The site on this ester cyclase from Streptosporangiaceae posed a mixed chemical problem: a binder had to cover exposed aliphatic and aromatic side chains on a set of strands while accommodating the acidic and basic groups among and around them. The interfaces were generated by modelling, and their effects on binding were computed rather than measured.

Target sequence: MTAETLAALEKGKAATLRCFAELWGQGDLGVAGEIVSDAYVCHAPGDRHLAGAAALRRYVQGYRTGFPGLRITILGQLGERDLVVTEFTMTGVHTGRWAGVPATGREVALGCVAFSRLTPGGLISEQWYEWERRKLLEQLGLVPILAG

Starting minibinder, 93 residues: MEEERRREYRRARRILRKMFRMYRGVIDIIKSPRARIELRRFYYEAIILLGEIARNGGFTEEERKKIDKLIKEMKKELEKFKKKDEEEEEEEE

Binder helix 1 ran from target L78 across E87 and V113 to R134, while helix 2 covered target L83, F115 and W128. Each trial altered the binder and was compared with the reference, the best design so far, initially the starting sequence.

Trial 1, E8D/L50Y, ranked far lower. Binder E8 had rested against target L78, and L50 against target F115. The variant could not be placed reliably, so its contacts were unknown. The shorter aspartate may have lost reach, or the bulky tyrosine may have crowded F115.

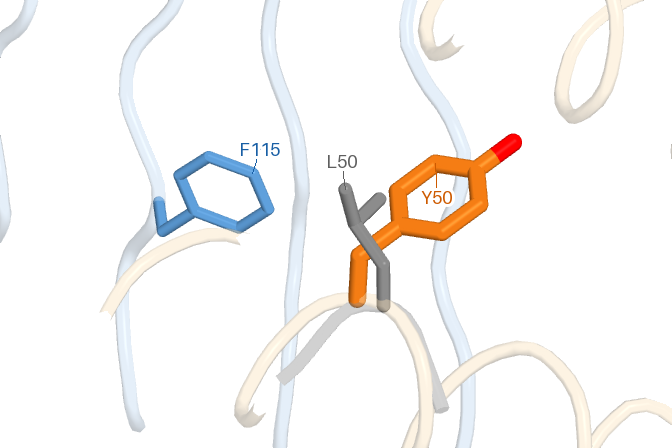
L50Y beside target F115, with the old side chain in gray, the new one in orange and target residues in blue. Throughout, dashed lines are the polar contacts of just the one model drawn; the text follows the consensus of the predictions, so the two can differ.

In trial 2, K18R/F42W produced a large predicted loss. Binder K18 had formed a salt bridge with target E87, and F42 had nestled among target H43, W128, Y129 and E130. No dependable pose emerged. Arginine preserved the charge, so the shape or bulk of either replacement was a plausible cause.

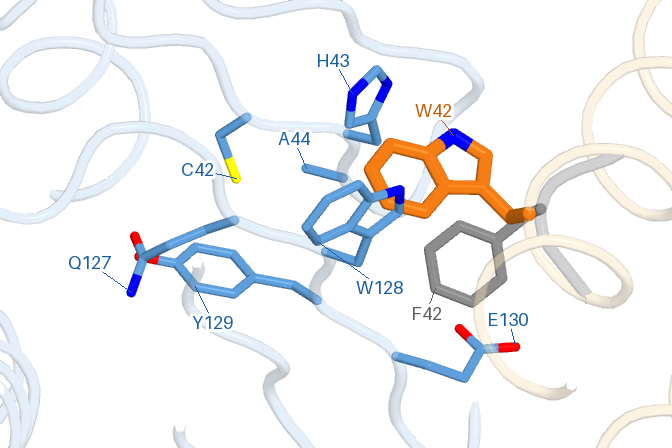
F42W, overlaid on the earlier pose, near target H43, W128, Y129 and E130.

Trial 3, K18E/N56E, was predicted to be very harmful, and its binding geometry was uncertain. The changes put acids where binder K18 had paired with target E87 and where N56 had touched target E80 and R81. Repulsion from either target glutamate could have contributed.

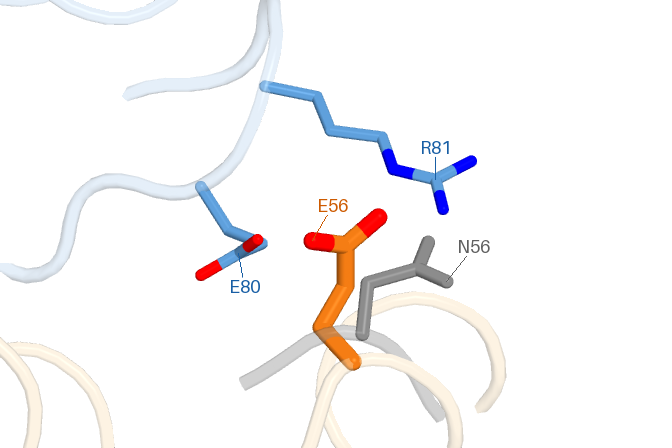
N56E, overlaid on the earlier pose, with target E80 and R81.

I30E/N56K, in trial 4, ranked much worse. Binder loop position 30, previously without a stable contact, only grazed target D47, while K56 formed a salt bridge with target E80. The binder shifted, gaining contacts with target F115 and R81 but losing those from G25 to target R134, V26 to R133 and F42 to H43. The new charge pairing apparently did not offset the displacement.

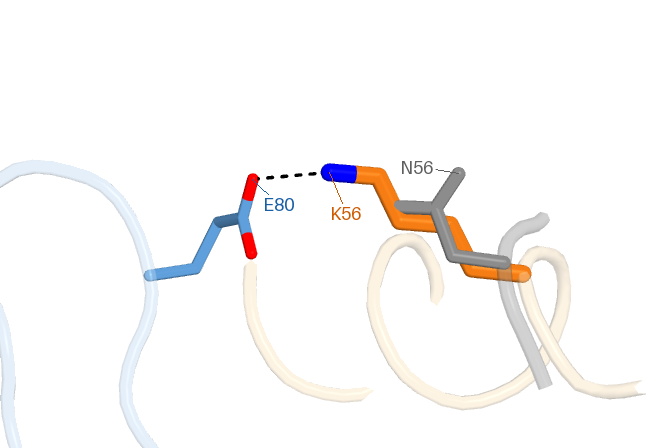
N56K and target E80, with the old binder overlaid on the new pose.

Trial 5, F42A/L49F, also ranked far lower and yielded no trustworthy pose. Alanine removed the ring that had lain against target H43 and W128, while phenylalanine enlarged a leucine seated among target L83, F115 and W128. The pair may have left a gap at one position and crowded the other.

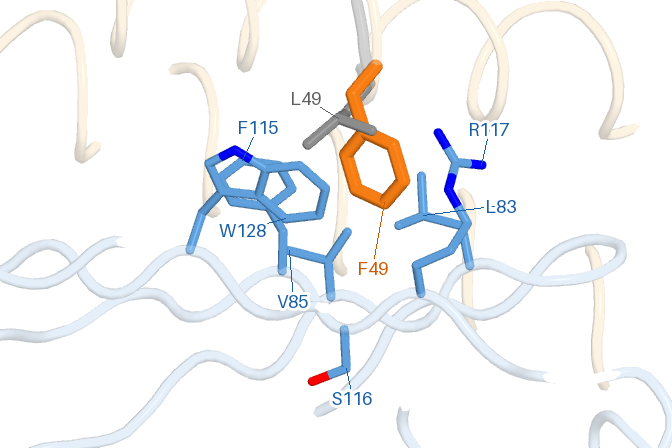
L49F, overlaid on the earlier pose, among target residues including L83, F115 and W128.

For E45M/E52N, trial 6, the predicted loss was large. Methionine still touched target W128 but lacked the hydrogen bond made by binder E45. N52 escaped the nearby negative charge of target D82 but gave up the salt bridge to target R117. Hydrogen bonds to the backbone of target L75 and to R134 also disappeared, as did contact with H43. These polar interactions may have helped hold the helices in register.

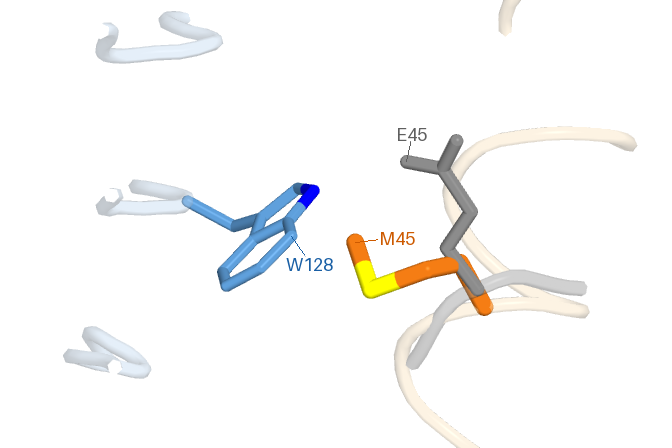
E45M next to target W128.

Trial 7, E8Q/G25E, ranked higher. Binder Q8 kept the contact with target L78 while shedding a charge. E25 retained the backbone hydrogen bond to target R134 and added side-chain packing against it, despite lying near the acidic target E132. That packing, or glutamate's greater helix propensity than glycine, might have helped, although neither change was tested alone. Both were carried forward in the new reference.

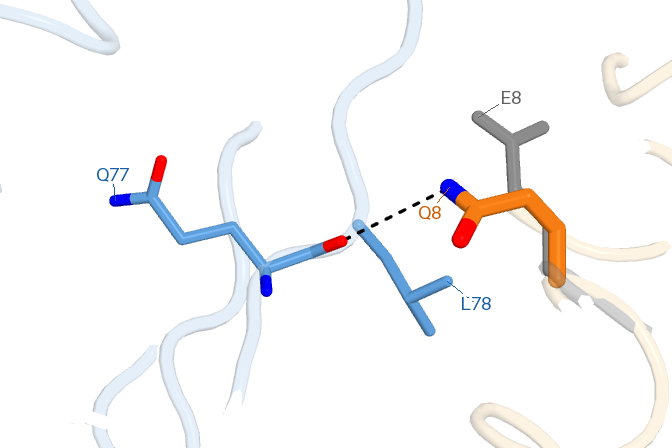
E8Q alongside target Q77 and L78.

D28S/A46R, in trial 8, was predicted to be strongly harmful. Binder position 28, previously free of lasting contacts, gained a hydrogen bond to target R134. Alanine 46 had touched target F115; arginine also reached W128, while binder F42 lost contact with target W128 and Y129. The long side chain may have displaced its aromatic neighbor.

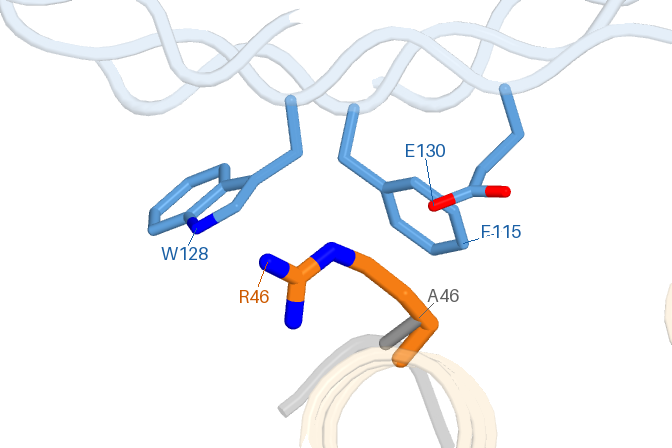
A46R with target F115, W128 and E130.

Trial 9, V26E/A46R, ranked worse. Binder E26 kept valine's packing on target R133 and added a salt bridge, but sat near the like-charged target E130. R46 again lay against target F115 and W128 and now paired with E130. Binder M19 lost target V113 and E130, and F42 lost H43, suggesting that the salt bridges came at the expense of packing.

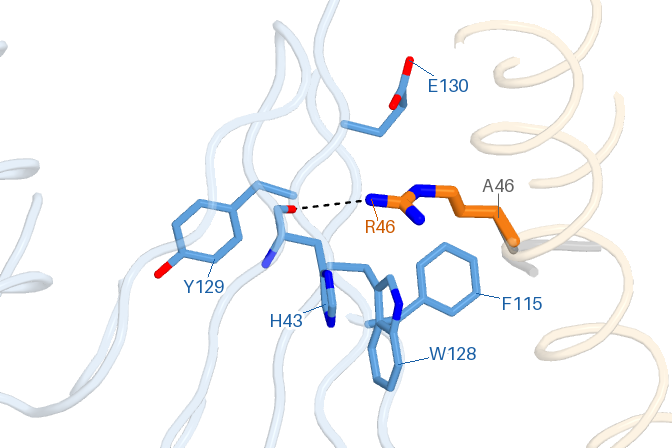
A46R amid target residues including F115, W128 and E130.

In trial 10, D28S/E63Q was predicted to be harmless, with about the same rank. Binder S28 only brushed target R134, and position 63, on helix 3, made no persistent target contact with either side chain. The reference was retained. This tolerance pointed to A46R as the likelier source of the loss in trial 8.

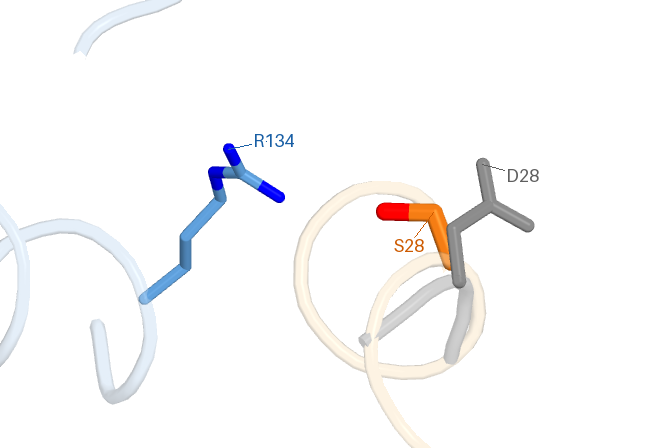
D28S near target R134.

Trial 11, R11Y/K18W, ranked far worse. Binder Y11 preserved arginine's packing along target G76, Q77 and L78 and added hydrogen bonds to the G76 backbone and E87. W18 traded the E87 salt bridge for packing against target G111, C112, V113, E130 and W131. Binder I15 lost target L78 and E87, and M19 lost V113, so the new rings may have disturbed the existing fit.

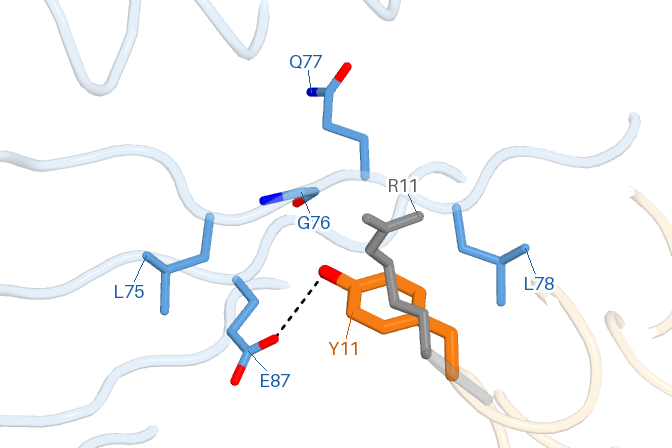
R11Y with target L75, G76, Q77, L78 and E87.

A large predicted loss followed M22I/I53M in trial 12. Of target E130, W131 and E132, binder position 22 retained only E130; of target L78, E80 and L83, position 53 retained only L78. The binder moved, and I15 left target V85 and E87. Both changes preserved hydrophobicity, which suggested that reach and branching mattered.

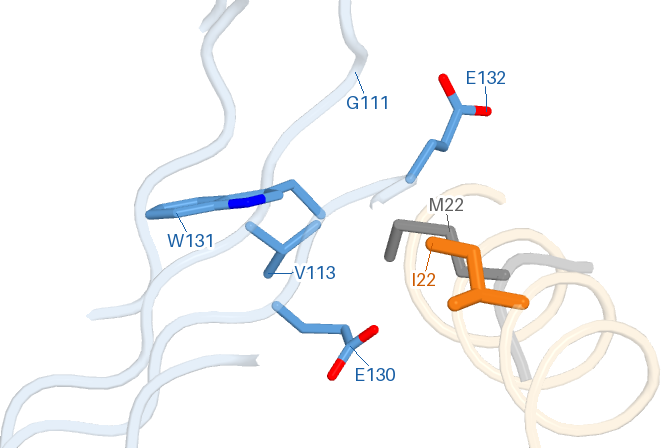
M22I near target residues including E130, W131 and E132.

Trial 13, R21F/L49V, ranked much lower. Binder F21 lay against target E132, which arginine had only skimmed. V49 kept target L83 but no longer reached F115 or W128. Binder K18 switched from target E87 to E132, while M19 lost E130 and F42 lost H43. Valine was probably too short for this space, although its effect was not isolated.

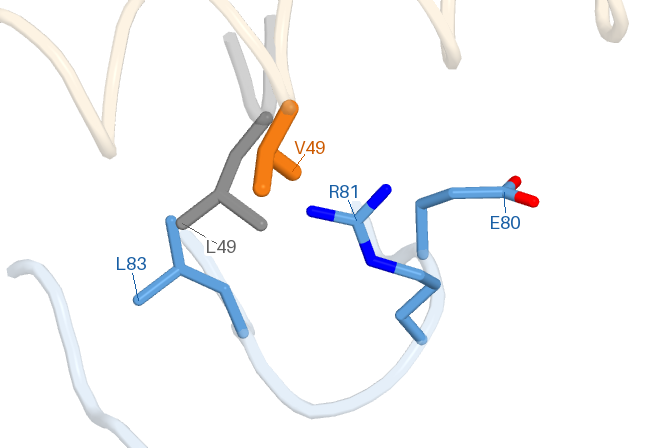
L49V with target E80, R81 and L83, with the old binder overlaid on the new pose.

F42Y/E52Q, in trial 14, was predicted to be harmful. Tyrosine kept phenylalanine's contacts and added hydrogen bonds to the backbone of target Y129 and E130. Glutamine removed the like charge near target D82 but also the R117 salt bridge, leaving only marginal contact with either. As in trial 6, losing that bridge may have been costly, though the hydroxyl could also have carried a desolvation penalty.

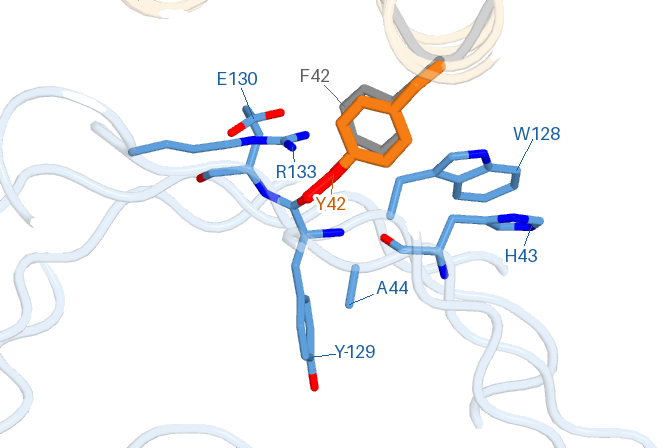
F42Y among target residues including H43, W128, Y129 and E130.

Trial 15, R11F/E38K, gave a predicted gain. Binder F11 kept the contacts with target G76, Q77 and L78 and extended them to V85 and E87, although I15 lost L78. K38 formed a salt bridge with target D47, where glutamate had made no sustained contact. Broader packing, the new charge pair or both could have been responsible. The variant became the reference, and its tolerance of a ring at position 11 cast more suspicion on K18W in trial 11.

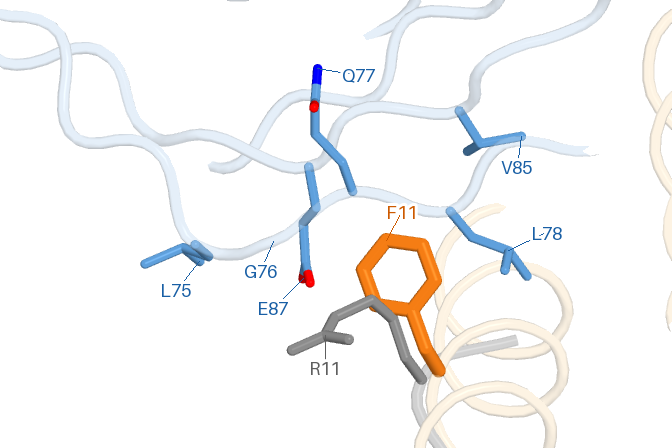
R11F against target residues including G76, Q77, L78, V85 and E87.

V26E/Y43F, in trial 16, ranked lower. Binder E26 again paired with target R133 while approaching E130, and F43 kept its packing on E130 without tyrosine's hydrogen bond. Binder M22 gained target V113 and D28 paired with R134, but F11 and I15 lost V85, and M19 lost E130. An added acid and a missing hydrogen-bond donor may both have suited target E130 poorly.

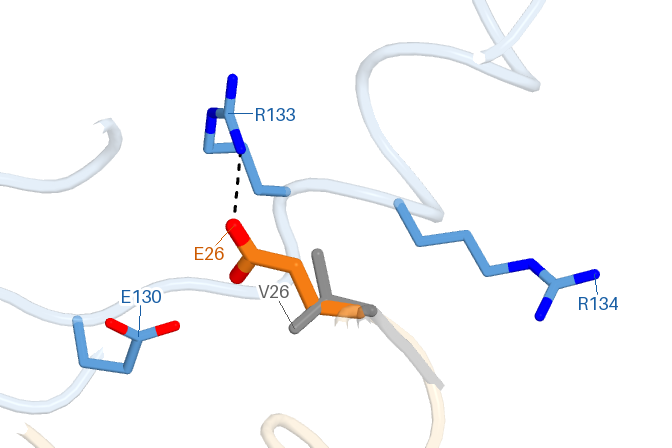
V26E with target E130, R133 and R134.

The best design overall was that of trial 15, carrying E8Q/R11F/G25E/E38K. It ranked better than the start, and its interface was modelled with confidence.

Final sequence: MEEERRRQYRFARRILRKMFRMYREVIDIIKSPRARIKLRRFYYEAIILLGEIARNGGFTEEERKKIDKLIKEMKKELEKFKKKDEEEEEEEE

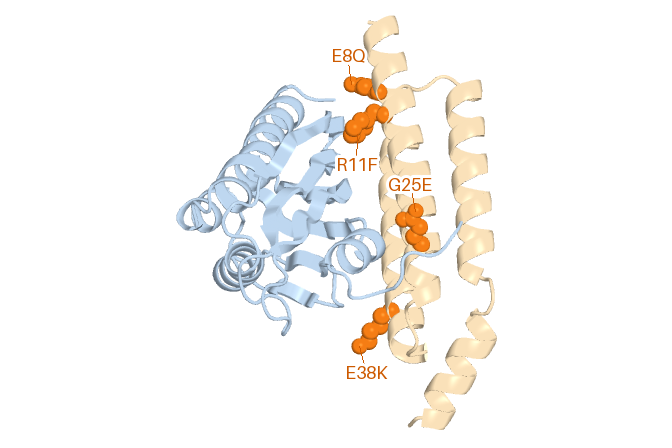
The final complex, with the target in pale blue, the binder in pale orange and side chains differing from the start as orange spheres.

The predictions favored a closely fitted hydrophobic center, with the caution that all changes came in pairs. On helix 1, this meant a ring at binder position 11 over target G76 to L78, and aliphatic I15, M19 and M22 across target V85, V113, F115 and W131. On helix 2, it meant phenylalanine at 42 beside target H43 and W128, a small residue at 46, leucines at 49 and 50 against target F115, and isoleucine at 53 near L78 and L83.

Around that center, the favored design offered basic side chains to the target's acids: R14 and K18 to E87, R21 to E132, and K38 to D47. Binder Y43 hydrogen-bonded to target E130, and acidic E45 and E52 engaged target W128 and R117. Binder Q8 and N56 supplied neutral polar contacts at one end, while E25, V26 and I29 met target R133 and R134 at the other. The predictions disfavored variants that resized or reshaped the central side chains on helix 2, replaced K18, neutralized E52, or put a charge at 26, 46 or 56, even when new salt bridges formed.